The target is a type II toxin-antitoxin system VapC family toxin from Cyanophyceae.

Target sequence: MIVILDSGILALLVTPISEELSEDEKLLMEVSQCTEWFYRLLSKDAYVIVSDICDYEVRREFVRIKSKSVQELDKLRKLIEFKEVSFAVLEKAAELWAEARYISQPNKIKENIDRDCILTAQWY

Starting minibinder sequence: SKRARKRREVRAILRQFSRDMERLEAEHDRWLAENAGRSDGVIREGVRAHLDTVFRRQAQLLDDMVAILDRP

Co-folded model of the target and the binder:
Amino acid sequence: MIVILDSGILALLVTPISEELSEDEKLLMEVSQCTEWFYRLLSKDAYVIVSDICDYEVRREFVRIKSKSVQELDKLRKLIEFKEVSFAVLEKAAELWAEARYISQPNKIKENIDRDCILTAQWY
Amino acid sequence: SKRARKRREVRAILRQFSRDMERLEAEHDRWLAENAGRSDGVIREGVRAHLDTVFRRQAQLLDDMVAILDRP
């Protein structure tokens, strides 16, 4: 079984759970549920992969705030497959972006259209 | 091979982790039943303690898996 993670799930898996960061009970429950789900998948030999664009999206915030959570992200890179974004993927993503911009109103750019085009090109 | 041995070791600790999580969940369910009707503050503290235990166990699992995979 192949499971593809997105940035949201990846961020939850590396969320530091300390007394300083754990004031939000909803967040704690969400992190706990996500992490339990993930390790259960690994125990059933699921092949878990994630795009490096998702790593970048999570990593840039940790770098900005100098969070130690980057270390947890690095541990995950040893455990599951992080799929690189090749030039071929970027070339295809540029074509998808141009098509989407032509169809959409030219002066309105959705948030994340670039990442959506890259992810679409990588998995399709 | 070393790679196959590492993979078997990681699977074994993942299976033990699954058993440990089942035990912790059962213990927490029992605690909630025994403390039903107590104040919201007491329940919140109990849930927090349970989650802290779960998170510590998960952190140990990840470190154990990485240690196996990093072995030369």

All structures and binding effects here are computed predictions, so experiments might tell a different story.

Q: Binder Arg11, in the first helix, lies against target Asp45 and forms a salt bridge with it. What does changing arginine 11 to leucine do to binding?

A: It enhances predicted binding, and this mutant becomes the running best, the base for further substitutions until something beats it. Leu11 still rests against Asp45, which suggests that a compact, helix-favoring side chain serves better here than the charge pair.

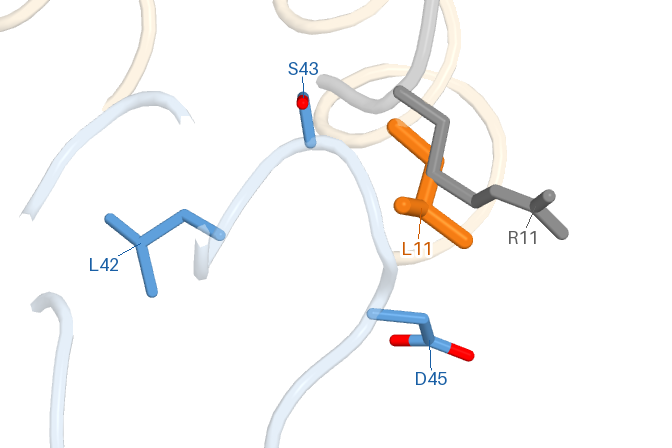
Arginine 11 to leucine, with the old side chain in gray, the new one in orange, and target Leu42, Ser43 and Asp45 in blue. Here and below, any dashes link polar atoms that lie close in one sampled model; the discussion ignores those that don't recur across predictions.

Q: Binder Asp63, in the second helix, forms a salt bridge with target Lys75. Changing aspartate 63 to tyrosine would impair recognition of the target. True?

A: True, predicted recognition is severely impaired. No reliable bound arrangement emerges, perhaps because a bulky, neutral ring cannot replace the attraction to lysine.

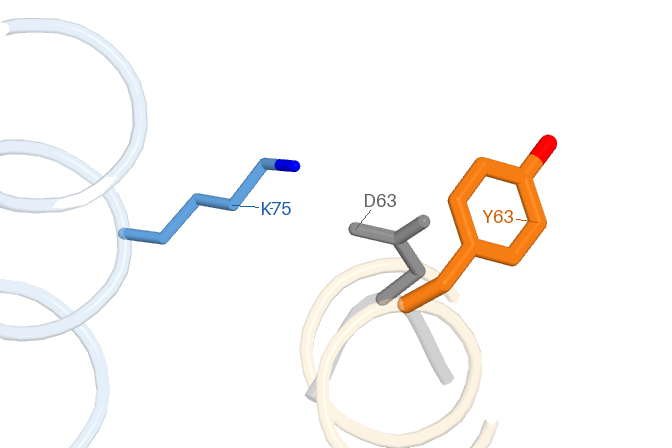
Aspartate 63 to tyrosine, beside target Lys75.

Q: Binder Arg44 pairs with target Glu25, and binder Val66 touches target Lys75. My colleague thinks that changing arginine 44 to lysine and valine 66 to serine gives poorer binding than the running best. Do you agree?

A: Yes, modelled binding is far poorer. The binder's placement becomes uncertain. Lysine keeps the charge but reshapes it, while serine gives up nonpolar surface, and either could be responsible.

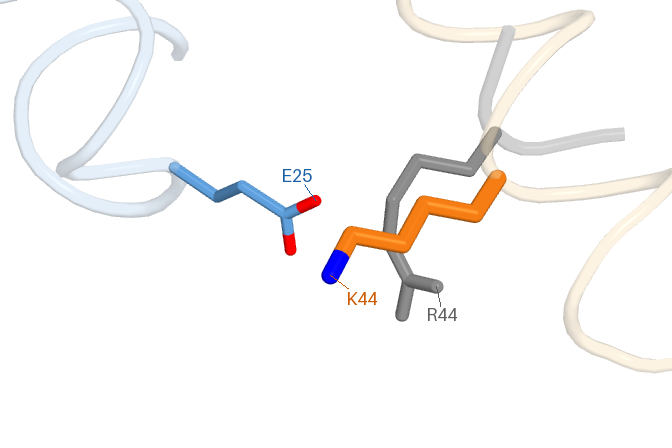
Arginine 44 to lysine, beside target Glu25.

Q: Binder Leu62 sits against target Lys75. Is binding preserved in the leucine 62 to phenylalanine mutant?

A: No, predicted binding is sharply reduced. The complex cannot be modelled with confidence. Both side chains are hydrophobic, so the ring's size or shape is the likely problem.

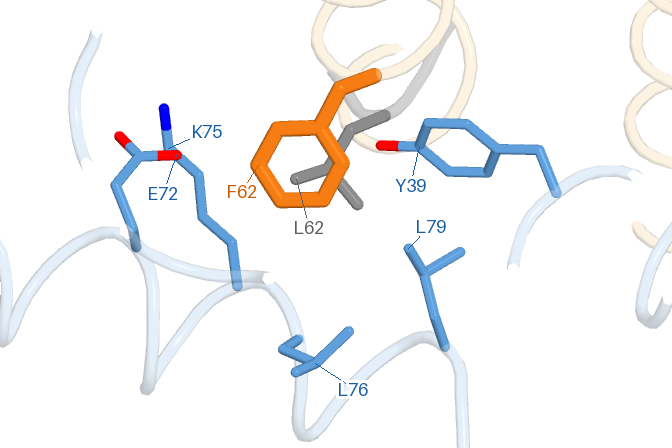
Leucine 62 to phenylalanine, among target Tyr39, Glu72, Lys75, Leu76 and Leu79.

Q: Binder Leu14 nestles against target Leu42 and Ser43. Would changing leucine 14 to aspartate hurt the binder's grip?

A: Yes, it is expected to weaken binding greatly. No convincing fit remains, probably because burying a charge against the target's leucine is costly.

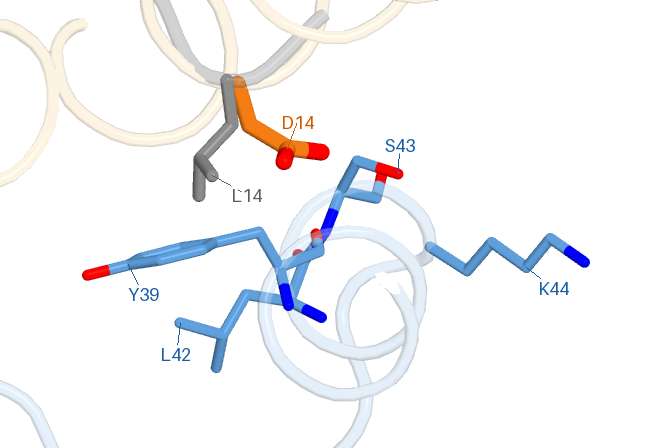
Leucine 14 to aspartate, overlaid on the earlier design's pose, with target Tyr39, Leu42, Ser43 and Lys44.

Q: Binder Val66 leans on target Lys75. What does changing valine 66 to aspartate do to binding?

A: It badly impairs predicted binding, leaving no dependable docking. An acid near lysine looks attractive, but this position may need to meet the lysine's hydrocarbon stem rather than its charged tip.

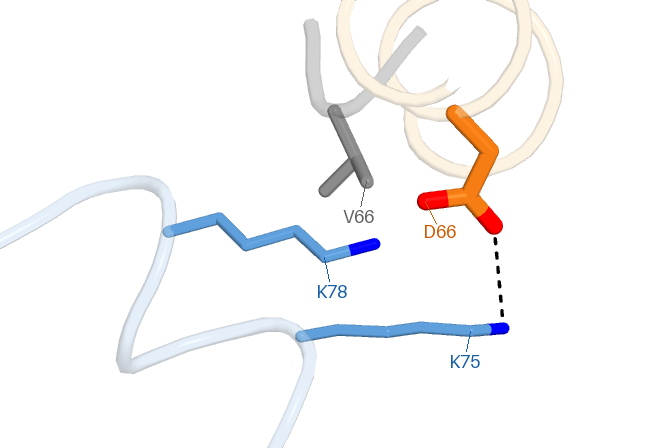
Valine 66 to aspartate, beside target Lys75 and Lys78.

Q: Binder Leu62 contacts target Lys75, and binder Met65 contacts target Tyr39 and Leu79. Changing leucine 62 to glycine and methionine 65 to tryptophan would impair recognition. True?

A: True, computed recognition falls steeply, and the binder finds no assured position. Glycine may remove packing and loosen the helix, and tryptophan may crowd the interface, but their effects cannot be separated.

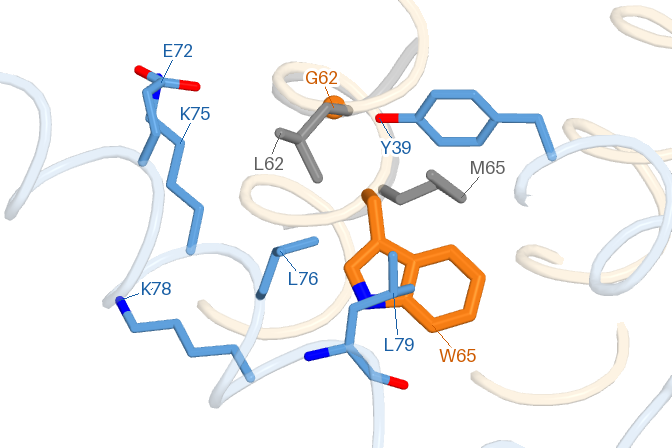
Methionine 65 to tryptophan and leucine 62 to glycine, overlaid on the earlier design's pose, near target Tyr39, Lys75 and Leu79.

Q: Binder Ser18 hydrogen-bonds to target Ser43. Does the serine 18 to aspartate mutant bind more poorly than the running best, as my colleague thinks?

A: No, predicted binding is comparable, and Ser18 stays. Aspartate also bonds to Ser43, which may explain why it is tolerated.

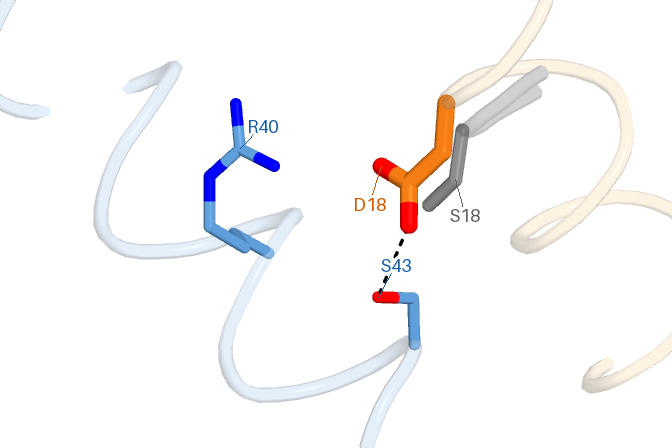
Serine 18 to aspartate, beside target Arg40 and Ser43.

Q: Binder Leu11 rests against target Asp45. Is binding preserved in the leucine 11 to glycine mutant?

A: No, modelled binding is much reduced. Gly11 makes no lasting contact, and binder Arg7 loses its salt bridge to Asp45. Lost packing and a floppier helix are both plausible causes.

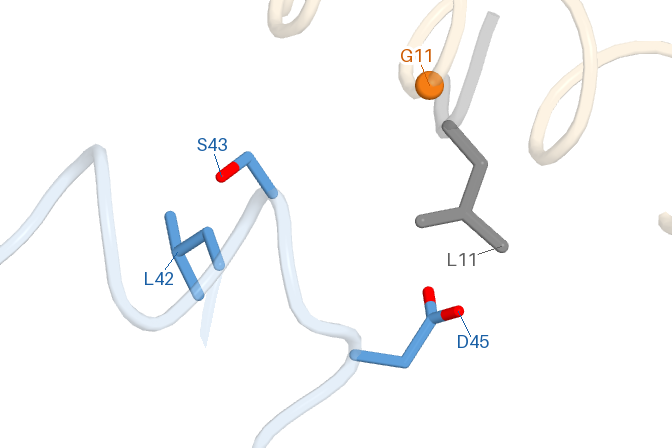
Leucine 11 to glycine, near target Leu42, Ser43 and Asp45.

Q: Binder Arg7 pairs with target Asp45, and binder Leu51 touches target Leu28. Would changing arginine 7 to alanine and leucine 51 to glutamate hurt the grip?

A: Yes, the predicted grip is far weaker. The binder docks differently, with Ala7 against target Leu42 and Ser43 and Glu51 lacking a stable partner. A charge facing Leu28 is a reasonable suspect, though this mutant does not isolate it.

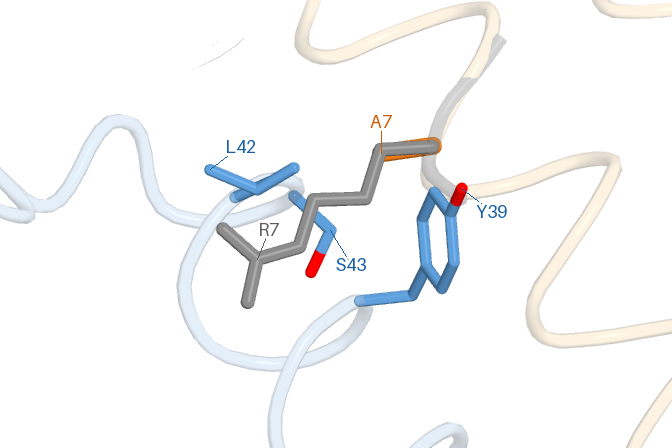
Arginine 7 to alanine, with the old binder overlaid on the new pose, near target Tyr39, Leu42 and Ser43.

Q: Binder Arg44 forms a salt bridge with target Glu25. What does changing arginine 44 to glutamine do to binding?

A: It impairs computed binding. Gln44 only grazes that glutamate, suggesting that arginine's charge and reach are useful here.

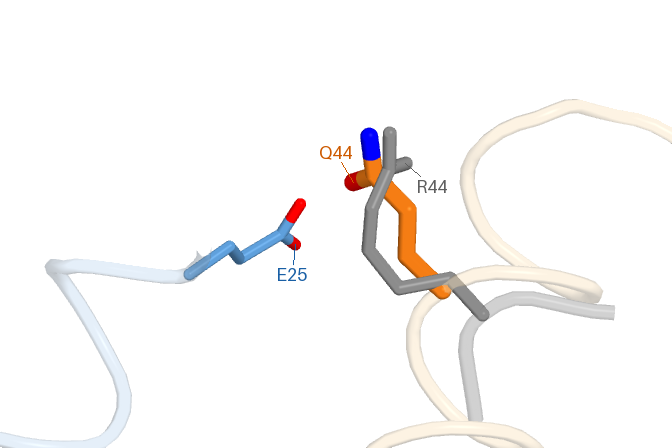
Arginine 44 to glutamine, beside target Glu25.

Q: Binder Val66 touches target Lys75. Changing valine 66 to leucine would impair recognition. True?

A: True, predicted recognition is impaired. Leu66 reaches both Lys75 and Lys78 of the target, but binder Asp70 stops packing against Lys78. The larger side chain may gain its contact at a neighbor's expense.

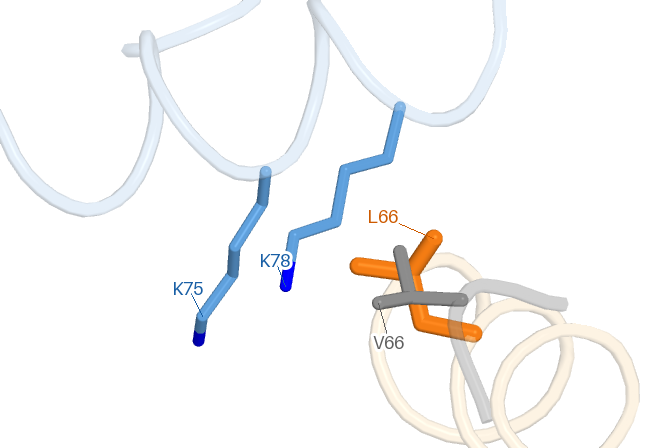
Valine 66 to leucine, beside target Lys75 and Lys78.

Q: Binder Phe55 fits among target Ile17, Leu28, Val31 and Ser32, while binder Asp63 pairs with target Lys75. My colleague expects poorer binding from changing phenylalanine 55 to histidine and aspartate 63 to glutamate. What is your opinion?

A: The prediction agrees: binding is far poorer. Glu63 keeps the salt bridge, whereas His55 holds on only to Ile17. That points toward lost hydrophobic packing, although Glu63 may contribute too.

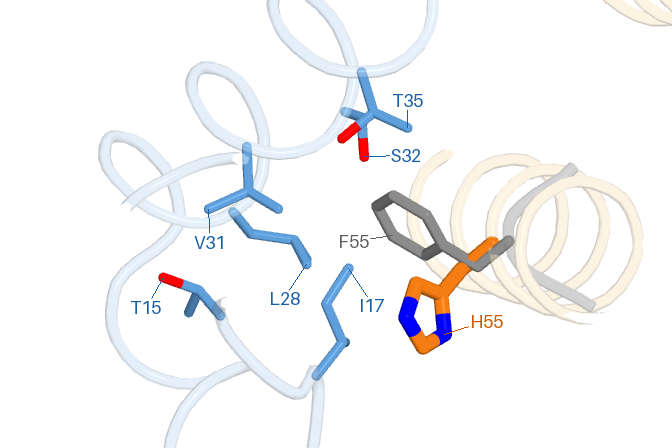
Phenylalanine 55 to histidine, among target Ile17, Leu28, Val31 and Ser32.

Q: Binder Leu69, near the end of the second helix, lies against target Leu79. Is binding preserved in the leucine 69 to tyrosine mutant?

A: Predicted binding is preserved and improved, making this the running best. Tyr69 just brushes target Lys78, while binder Leu62 gains contact with Leu79. These small shifts do not clearly explain the gain.

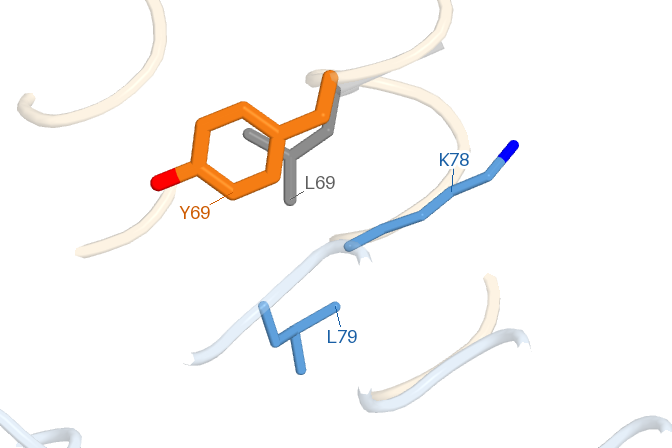
Leucine 69 to tyrosine, beside target Lys78 and Leu79.

Q: The binder's own Glu25 and Asp52 have no consistent target contacts. Would changing glutamate 25 to histidine and aspartate 52 to arginine hurt the grip?

A: No, the modelled grip improves, and both substitutions join the running best. His25 touches and hydrogen-bonds to target Glu36. Arg52 lies along target Glu19 and Leu21, bonding to the Glu19 backbone, and binder Arg44 and Arg48 gain contacts with the same loop. Removing two acids near an acidic surface probably helps, but neither substitution can be credited alone.

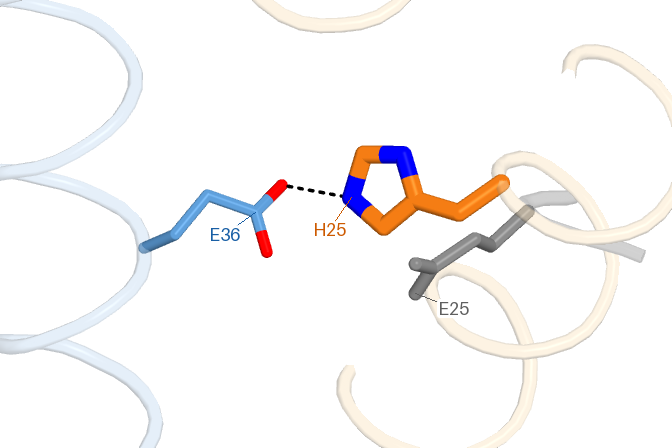
Binder glutamate 25 to histidine, beside target Glu36.

Q: Binder Arg7 forms a salt bridge with target Asp45. What does changing arginine 7 to asparagine do to binding?

A: It leaves predicted binding about unchanged and is not adopted. Asn7 has no regular target partner, so this salt bridge appears dispensable.

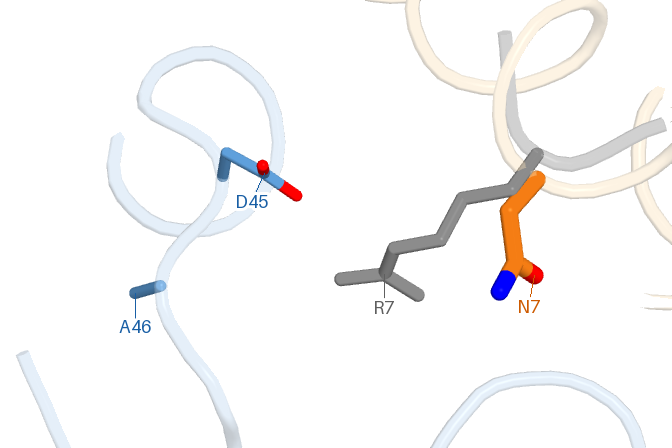
Arginine 7 to asparagine, near target Asp45 and Ala46.

Q: In the running best, binder Tyr69 now rests on target Leu79. Changing tyrosine 69 to arginine would impair recognition. True?

A: Not true; computed recognition stays steady, and Tyr69 is retained. Arg69 hydrogen-bonds to the backbone of target Lys78, perhaps offsetting the lost packing.

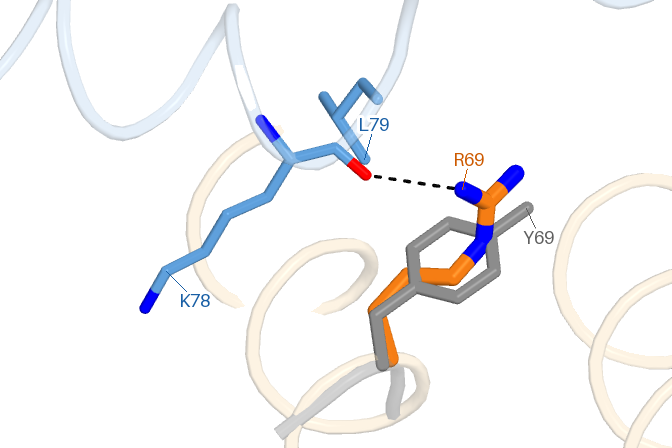
Tyrosine 69 to arginine, beside target Lys78 and Leu79.

Q: Binder Phe55 now contacts target Ile17, Leu21, Leu28, Val31 and Ser32. Does the phenylalanine 55 to tyrosine mutant bind more poorly, as my colleague thinks?

A: No, predicted binding is comparable, and Phe55 stays. Tyr55 still touches Ile17 and Val31 and bonds to the backbone of target Thr15 and Ile17, apparently trading some packing for hydrogen bonds.

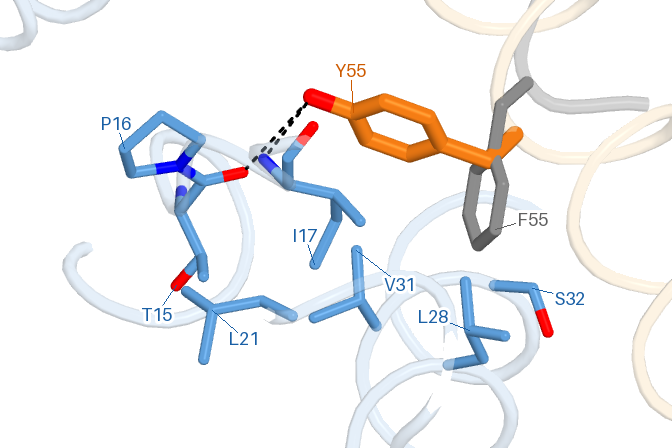
Phenylalanine 55 to tyrosine, among target Thr15, Ile17, Leu21, Leu28, Val31 and Ser32.

The best design overall carries arginine 11 to leucine, glutamate 25 to histidine, aspartate 52 to arginine and leucine 69 to tyrosine. It is predicted to bind far better than the start, with a confidently modelled interface.

Final sequence: SKRARKRREVLAILRQFSRDMERLHAEHDRWLAENAGRSDGVIREGVRAHLRTVFRRQAQLLDDMVAIYDRP

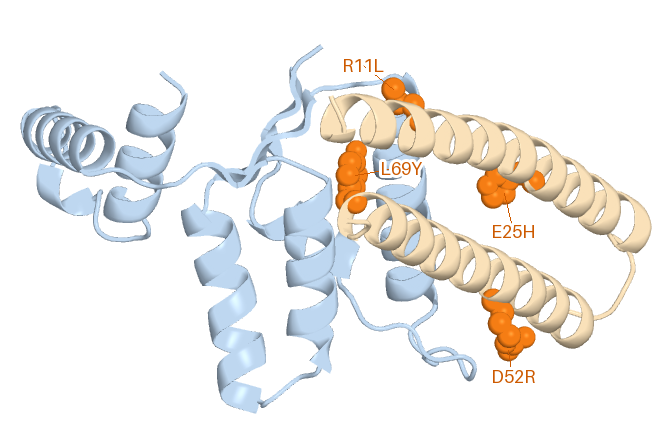
The final complex, with the target in pale blue, the binder in pale orange and the side chains that differ from the start as orange spheres.

The predictions favor a binder with well-fitted nonpolar side chains: leucines at 11 and 14 against target Leu42, Ser43 and Asp45, phenylalanine or tyrosine at 55 against target Ile17 and Val31, and Leu62 and Val66 against target Lys75. Binder Leu51 and Met65 also sit in the interface, though each is changed only in a double mutant.

Around this packing, they favor complementary polar groups: Asp63 for target Lys75, arginines at 44, 48 and 52 for the target's acidic stretch from Glu19 to Glu25, and binder His25 for target Glu36. Binder position 69 accepts tyrosine or arginine, and positions 7 and 18 tolerate the polar replacements tried. The predictions argue against aspartate at 14 or 66, glycine at 11, extra bulk at 62 or 66, and giving up the charge at 44 or 63.